# Point mutations in a nanobody directed at a polymerase beta nucleotidyltransferase domain

The target is a polymerase beta nucleotidyltransferase domain-containing protein from Gammaproteobacteria.

Target sequence: MDCGLNERVIRQIQQVMAENPEIGKAILYGSRAKGNYRNGSDIDLTLIADNEASLILDSIYQLDEQLDALFLPYSFDLSILSEIDNSNLVQHIQRVGVVFYQKISKNSVEIS

Starting nanobody, numbered sequentially along the chain: EVQLVESGGGLVQAGGSLRLSCVASGIGASLRYAAWYRQPPGNERDWVATILGSITQYADSVKGRFTVSRDNAKNTLYLQMNSLEPEDTATYYCWDFRRMIWGQGTLVTVSS

The predicted pose of the binder on its target:
């Protein structure tokens, strides 16, 4: 994935997400997913709740604060996939989205 | 390994109804965040409907005629298609946002 972020930065962000057990997956979209990013481009991420967990607005605020604490030279645009009511954005995410983070589950064969 | 299998396609007269199913096979499958697309003969794959937990979204061309729903116990996504028109003729595909995979498709033919 050529998103304009080095592997260390990617791993730092993923580690912060792993500290939030309610996050099951994060999908990168926008210019960094398409590869037409610029230096100032946001990191556009939409979140999918872990199986049976809930993501709420406070989950986004907490994640944003945790990411800010990394002191990275990037801005994040965070959303919850299940709360996006803009169908064009959801179609864009389907078309260009790539997995940025996936929670590692001890029971990866779980049936909900 | 999760796979998606669509079914319920067939030949139907204009004005008729069909219900499509998409079953996520394999352990750990879930269709809580999913979509229906269709590919008319000789054309690109077009968005039809999306379900994101409790939110449903529909393309203008199908709104009021199609209903997307999900049976959590069976890990099955449905598309109820009423008042079918010849323009609805297409191969219908389901998309799973969690796994970011397509199904194999089911053909719907609407005759005038």
């Amino acid at each position: 994935m050529d998103c304009g972020l080095n592997e260390r930065v990617i791993r730092q962000i993923q580690q912060v997400m792993a500290e939030n057990p309610e996050i099951g997956k994060a999908i990168l979209y926008g210019s960094r997913a398409k590869g037409n990013y610029r230096n100032g481009s946001d990191i556009d991420l939409t979140l999918i709740a872990d199986n049976e967990a809930s993501l709420i607005l406070d989950s986004i605020y907490q994640l944003d604060e945790q990411l800010d604490a990394l002191f990275l030279p990037y801005s994040f645009d965070l959303s919850i996939l299940s709360e996006i009511d803009n169908s064009n954005l959801v179609q864009h995410i389907q078309r260009v989205g790539v997995v940025f983070y996936q929670k590692i589950s001890k029971n990866s064969v779980e049936i909900s | 390994e999760v796979q998606l299998v669509e079914s319920g396609g067939g030949l139907v007269q204009a004005g008729g109804s069909l219900r499509l199913s998409c079953v996520a096979s394999g352990i750990g499958a879930s269709l809580r965040y999913a979509a229906w697309y269709r590919q008319p003969p000789g054309n690109e794959r077009d968005w039809v409907a999306t379900i994101l937990g409790s939110i449903t979204q529909y393309a203008d061309s199908v709104k009021g005629r199609f209903t997307v729903s999900r049976d959590n116990a069976k890990n099955t996504l449905y598309l109820q298609m009423n008042s079918l028109e010849p323009e609805d003729t297409a191969t219908y595909y389901c998309w799973d946002f969690r796994r970011m995979i397509w199904g194999q498709g089911t053909l719907v033919t609407v005759s005038s």

All structures and binding effects described here come from computation, and none has been measured.

## 1. R99Q

In a word, the predicted effect of R99Q is favorable. Position 99 lies in the binder's CDR3, where neither arginine nor glutamine makes a lasting contact with the target. The mutation removes a positive charge, but the contacts do not explain the gain. This mutant replaces the starting design as the template, the best design so far and the basis for further mutations.

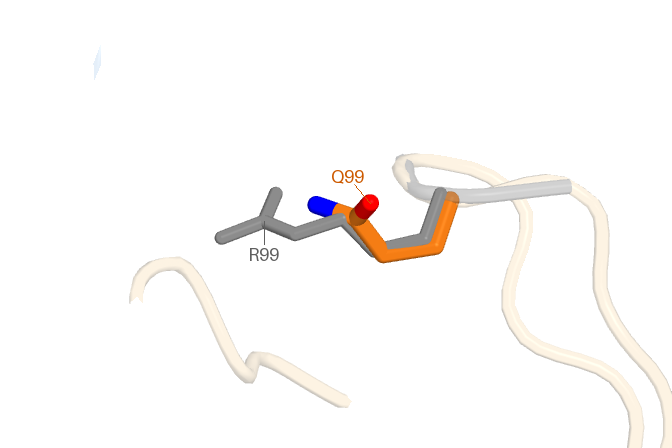
R99Q, with no target residue near enough to be drawn; in the close-ups the old side chain is gray, the new one orange and target residues blue. Each close-up shows one of several predicted models, with close polar atoms joined by dashes; the text counts only contacts that most of the models share.

## 2. R98K

The model estimates that R98K leaves binding about unchanged. Arg98, in CDR3, rests against the target's Ile48 and hydrogen-bonds to the backbone of Ala49 and Asn51, while its own backbone bonds to the target's Lys25. Lysine keeps only the bond to Lys25, which suggests that the other arginine contacts contribute little overall. The template is unchanged.

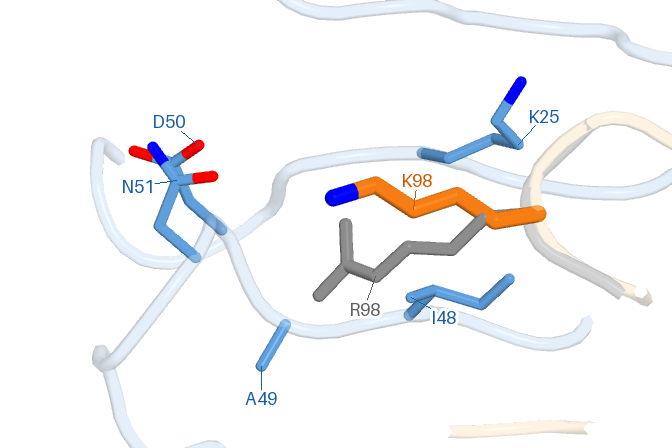
R98K beside the target's Lys25, Ile48, Ala49, Asp50 and Asn51.

## 3. F97Y

The F97Y mutant is predicted to engage the target far less strongly than the template does. The binder's Phe97, in CDR3, lies against Leu81, Val90 and Gln94 of the target. Tyrosine keeps these contacts and adds a hydrogen bond to the backbone of Val90. One possible reading is that this largely nonpolar site fits phenylalanine closely, so that burying a hydroxyl costs more than the bond returns. Phe97 stays.

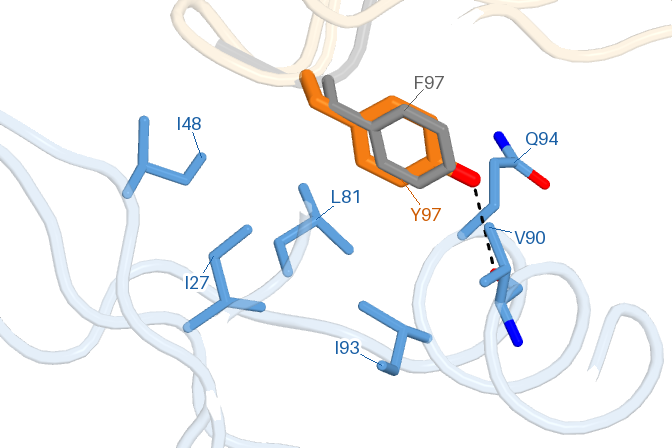
F97Y among the target's Ile27, Ile48, Leu81, Val90, Ile93 and Gln94.

## 4. W95L

Predicted binding under W95L is severely impaired. Trp95, in CDR3, lies against Gln94 on a target helix, whereas the leucine mutant cannot be placed on the target with confidence. Tryptophan probably offers the glutamine a broad, flat surface that a smaller aliphatic side chain cannot supply. The mutation is discarded.

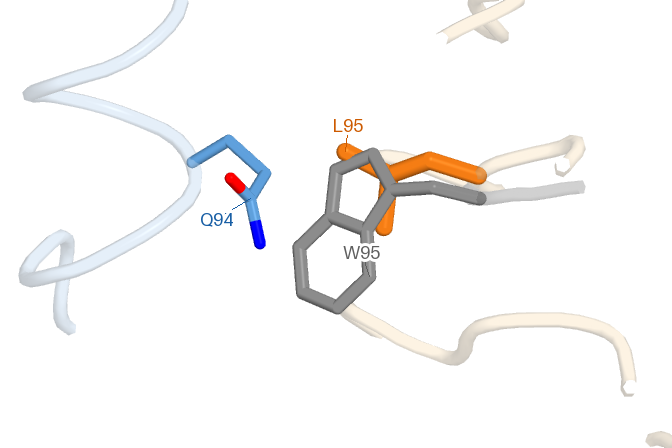
W95L next to the target's Gln94.

## 5. T50K

According to the prediction, T50K makes the binder much worse at holding the target. Thr50, in CDR2, only grazes the target's Val90, and lysine here yields no reliable model of the complex. A long, charged side chain may be hard to accommodate so close to a hydrophobic residue. The template keeps its threonine.

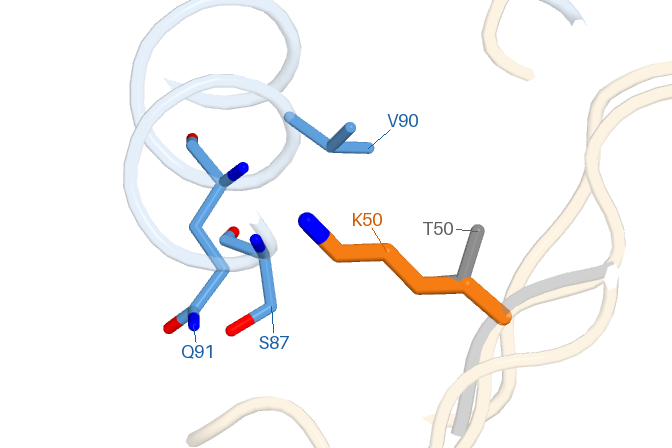
T50K laid onto the template's pose, with the target's Ser87, Val90 and Gln91.

## 6. L52R

The computed verdict on L52R is much worse. Leu52, in CDR2, nestles against the target's Leu81, Ser82 and Val90, sharing both hydrophobic partners with the binder's Phe97. With arginine, the binding mode becomes uncertain. Its length and charge are probably ill suited to a patch that leucine covers compactly, and the mutation is dropped.

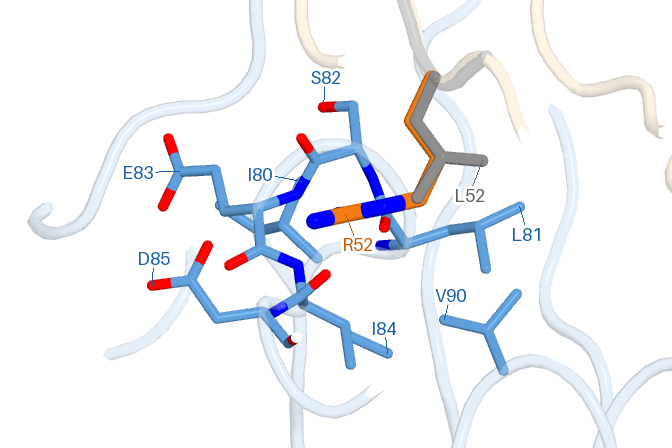
L52R laid onto the template's pose, with target residues Ile80 to Asp85 and Val90.

## 7. I55K

The model estimates that I55K strengthens binding. Ile55, in CDR2, merely brushes the target's Ser82 and Glu83, whereas lysine forms a salt bridge with Asp85 in the adjoining loop. This stretch of the target is acidic, so a flexible, positive side chain plausibly suits it better than a hydrophobic one. The gain comes even though the binder's Met100 loses contact with the target's Val98. The template now carries I55K+R99Q.

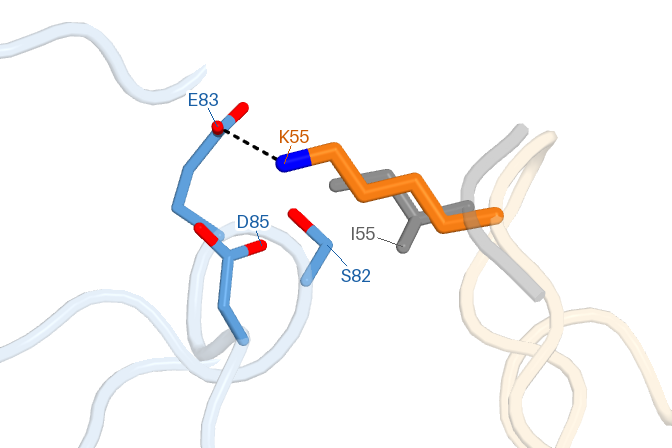
I55K with the target's Ser82, Glu83 and Asp85.

## 8. F97Y

With Lys55 in place, the F97Y mutant is predicted to engage the target less strongly than the template does. Tyrosine again retains phenylalanine's contacts with the target's Leu81, Val90 and Gln94 and bonds to the Val90 backbone. The penalty is milder than before, but it points the same way: an added hydrogen bond need not improve a nonpolar contact. Phe97 is retained.

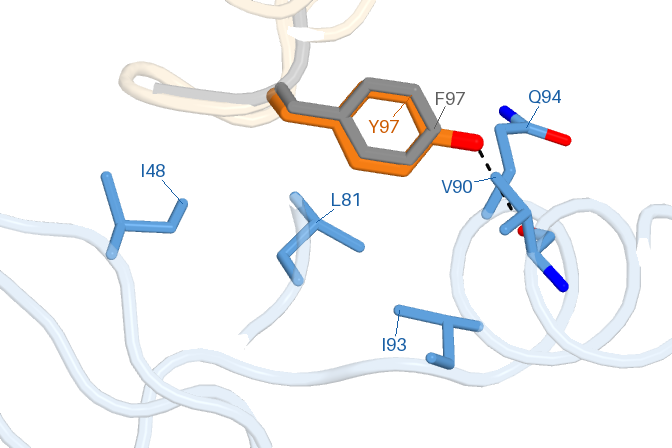
F97Y among the target's Ile48, Leu81, Val90, Ile93 and Gln94.

## 9. L52Y

Under L52Y, modelled binding is greatly weakened. In the current template, the binder's Leu52 touches the target's Leu81 and Ser82, but the tyrosine mutant has no dependable position on the target. Since tyrosine is uncharged, the difficulty seen with arginine is unlikely to be a matter of charge alone, and size or shape probably matters too. The template stands.

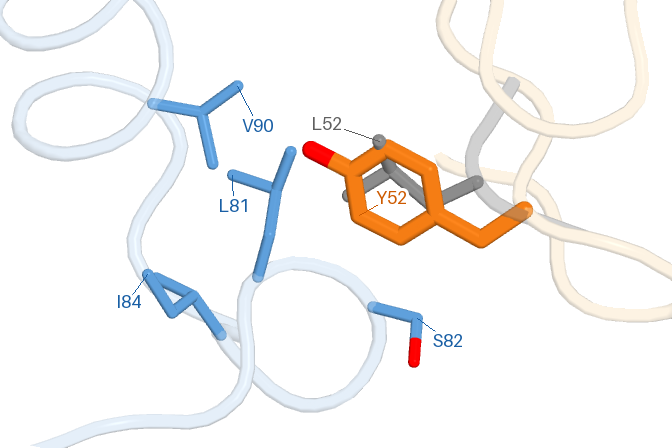
L52Y beside the target's Leu81, Ser82, Ile84 and Val90.

## 10. T50L

The prediction is that T50L makes the binder worse at holding the target. Leucine turns threonine's glancing contact with the target's Val90 into a full one, and the binder's Leu52 now reaches Val90 too. However, the binder's Gln57 loses its hydrogen bond to the backbone of the target's Asp85. Taken with T50K, this suggests that a larger residue here disturbs the fit of CDR2, even when it adds hydrophobic contact. Thr50 stays.

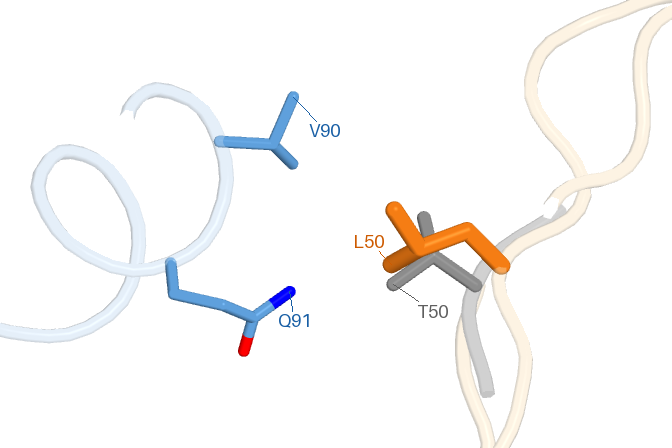
T50L next to the target's Val90 and Gln91.

## 11. W95H

Put briefly, W95H is predicted to be much worse. Histidine keeps an aromatic ring where the binder's Trp95 meets the target's Gln94, yet no credible bound arrangement emerges. As leucine also fares badly, the position seems to need the full breadth of the indole ring, which neither hydrophobicity nor aromaticity alone replaces. The mutation is not kept.

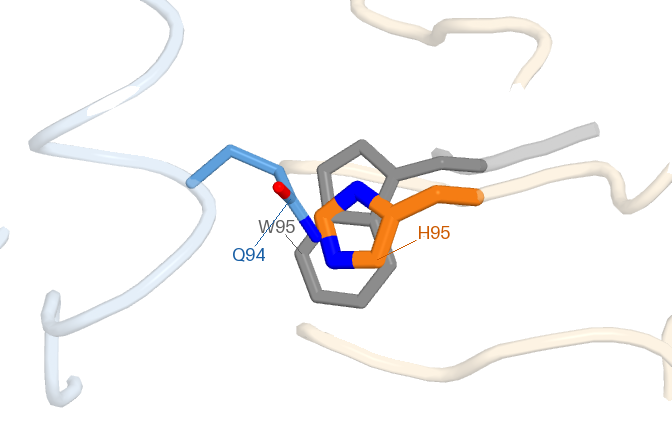
W95H beside the target's Gln94.

## 12. F97S

The model estimates that F97S sharply diminishes binding. Serine removes the ring with which the binder spans the target's Leu81, Val90 and Gln94, and the resulting complex is too uncertain to interpret. A small, polar side chain would presumably leave this hydrophobic site unfilled. The template is unchanged.

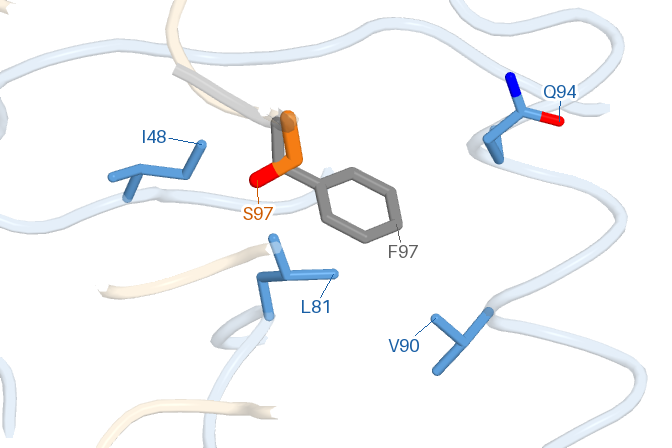
F97S laid onto the template's pose, with the target's Ile48, Leu81, Val90 and Gln94.

## 13. F97P

The F97P mutant is expected to engage the target far more weakly than the template does. The phenyl ring's contacts with the target's Leu81, Val90 and Gln94 again give way to an unresolved binding mode. Proline is nonpolar, but it is probably too short to fill the site, and its constrained backbone may also distort CDR3. It is set aside.

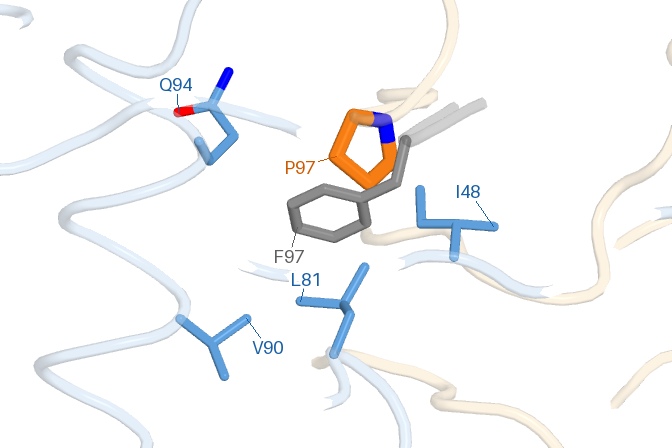
F97P laid onto the template's pose, with the target's Ile48, Leu81, Val90 and Gln94.

## 14. L52I

Predicted binding under L52I is strongly impaired. Isoleucine keeps leucine's contacts with the target's Leu81 and Ser82, and the binder's Tyr33 gains one with Leu81. Farther away, the binder's Arg98 loses both its contact with Ile48 and its bond to the Ala49 backbone. R98K gives up the same interactions at little cost, so the contacts do not readily explain so large a drop. Branching closer to the backbone may subtly alter how the binder sits. Leu52 is kept.

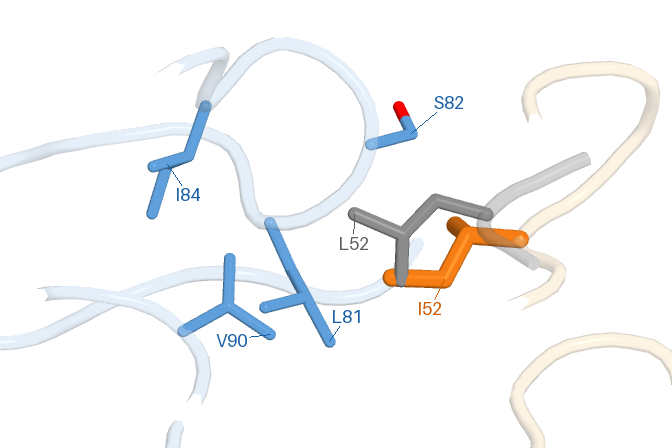
L52I beside the target's Leu81, Ser82, Ile84 and Val90.

## 15. R98Y

According to the prediction, R98Y makes the binder better at holding the target. Tyrosine gives up arginine's hydrogen bonds to the target's Ala49 and Asn51 but preserves the contact with Ile48 and the backbone bond to Lys25. It also lies against Gly24 and Lys25 and hydrogen-bonds to the Gly24 backbone.

Glycine has no side chain, so a flat ring can approach the target's strand closely here. That fit may explain why tyrosine helps where lysine, which adds no new contact, makes no difference. The template becomes I55K+R98Y+R99Q.

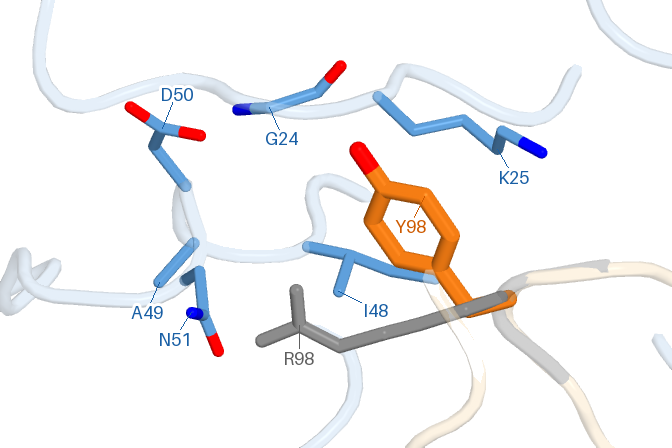
R98Y with the target's Gly24, Lys25, Ile48, Ala49, Asp50 and Asn51.

## 16. F97S

On the new template, the computed verdict on F97S is much worse. Serine only skims the target's Ile27 and Gln94, in place of phenylalanine's contacts with Leu81, Val90 and Gln94. Elsewhere in the binder, Tyr37 no longer rests against Gln94, Gln57 loses its bond to the Asp85 backbone, and Tyr98 loses its packing against Gly24. These scattered losses suggest that Phe97 helps seat the whole interface, and it remains in the template.

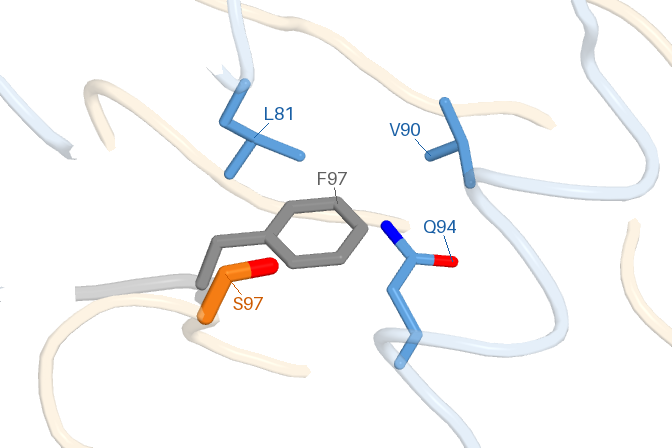
F97S with the target's Leu81, Val90 and Gln94.

## 17. L52T

The model estimates that L52T greatly reduces binding. Threonine still touches the target's Ser82 but loses leucine's contact with Leu81, and the binder's Lys55 loses a hydrogen bond to the backbone of the target's Glu83. Larger, smaller and isomeric replacements all fare badly, which suggests that the site depends on leucine's particular shape. The mutation is discarded.

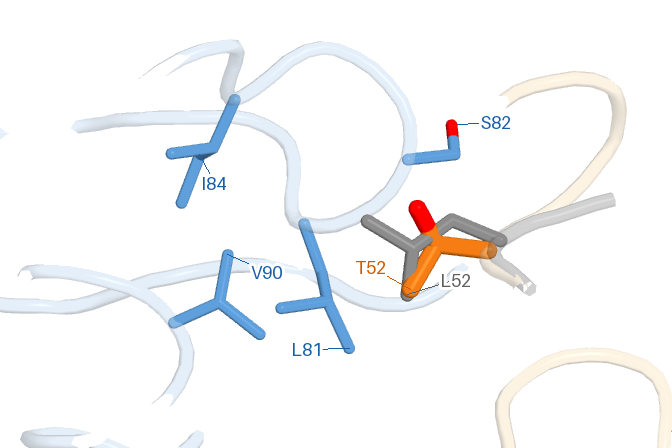
L52T beside the target's Leu81, Ser82, Ile84 and Val90.

## The resulting design

The best design overall is I55K+R98Y+R99Q. It is predicted to bind far better than the starting nanobody, and its interface is modelled with confidence.

Final sequence: EVQLVESGGGLVQAGGSLRLSCVASGIGASLRYAAWYRQPPGNERDWVATILGSKTQYADSVKGRFTVSRDNAKNTLYLQMNSLEPEDTATYYCWDFYQMIWGQGTLVTVSS

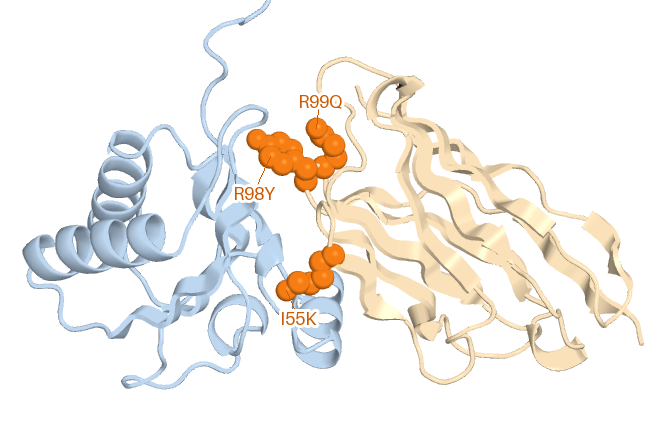
The whole final complex, with the target in pale blue, the binder in pale orange and the side chains that differ from the start as orange spheres.

## What this target wants from a binder

The predictions favor a closely fitted nonpolar core: Phe97 against the target's Leu81, Val90 and Gln94, Leu52 against Leu81 and Ser82, and the broad ring of Trp95 against Gln94. Every replacement tried at these positions lowers predicted binding. The binder's Tyr33, Tyr37, Trp47, Gln57, Met100 and Trp102 also contact the target, but their preferences are untested.

The predicted gains lie outside this core. Position 55 favors a positive lysine that reaches the target's Asp85, and position 98 favors a tyrosine lying along Gly24 and Lys25. Glutamine is preferred to arginine at position 99, for reasons the contacts do not reveal.

The predictions argue against enlarging Thr50, shrinking Trp95, changing the shape of Leu52, and removing the ring of Phe97 or adding a hydroxyl to it. As F97Y and T50L show, an extra hydrogen bond or hydrophobic contact can still come with weaker predicted binding.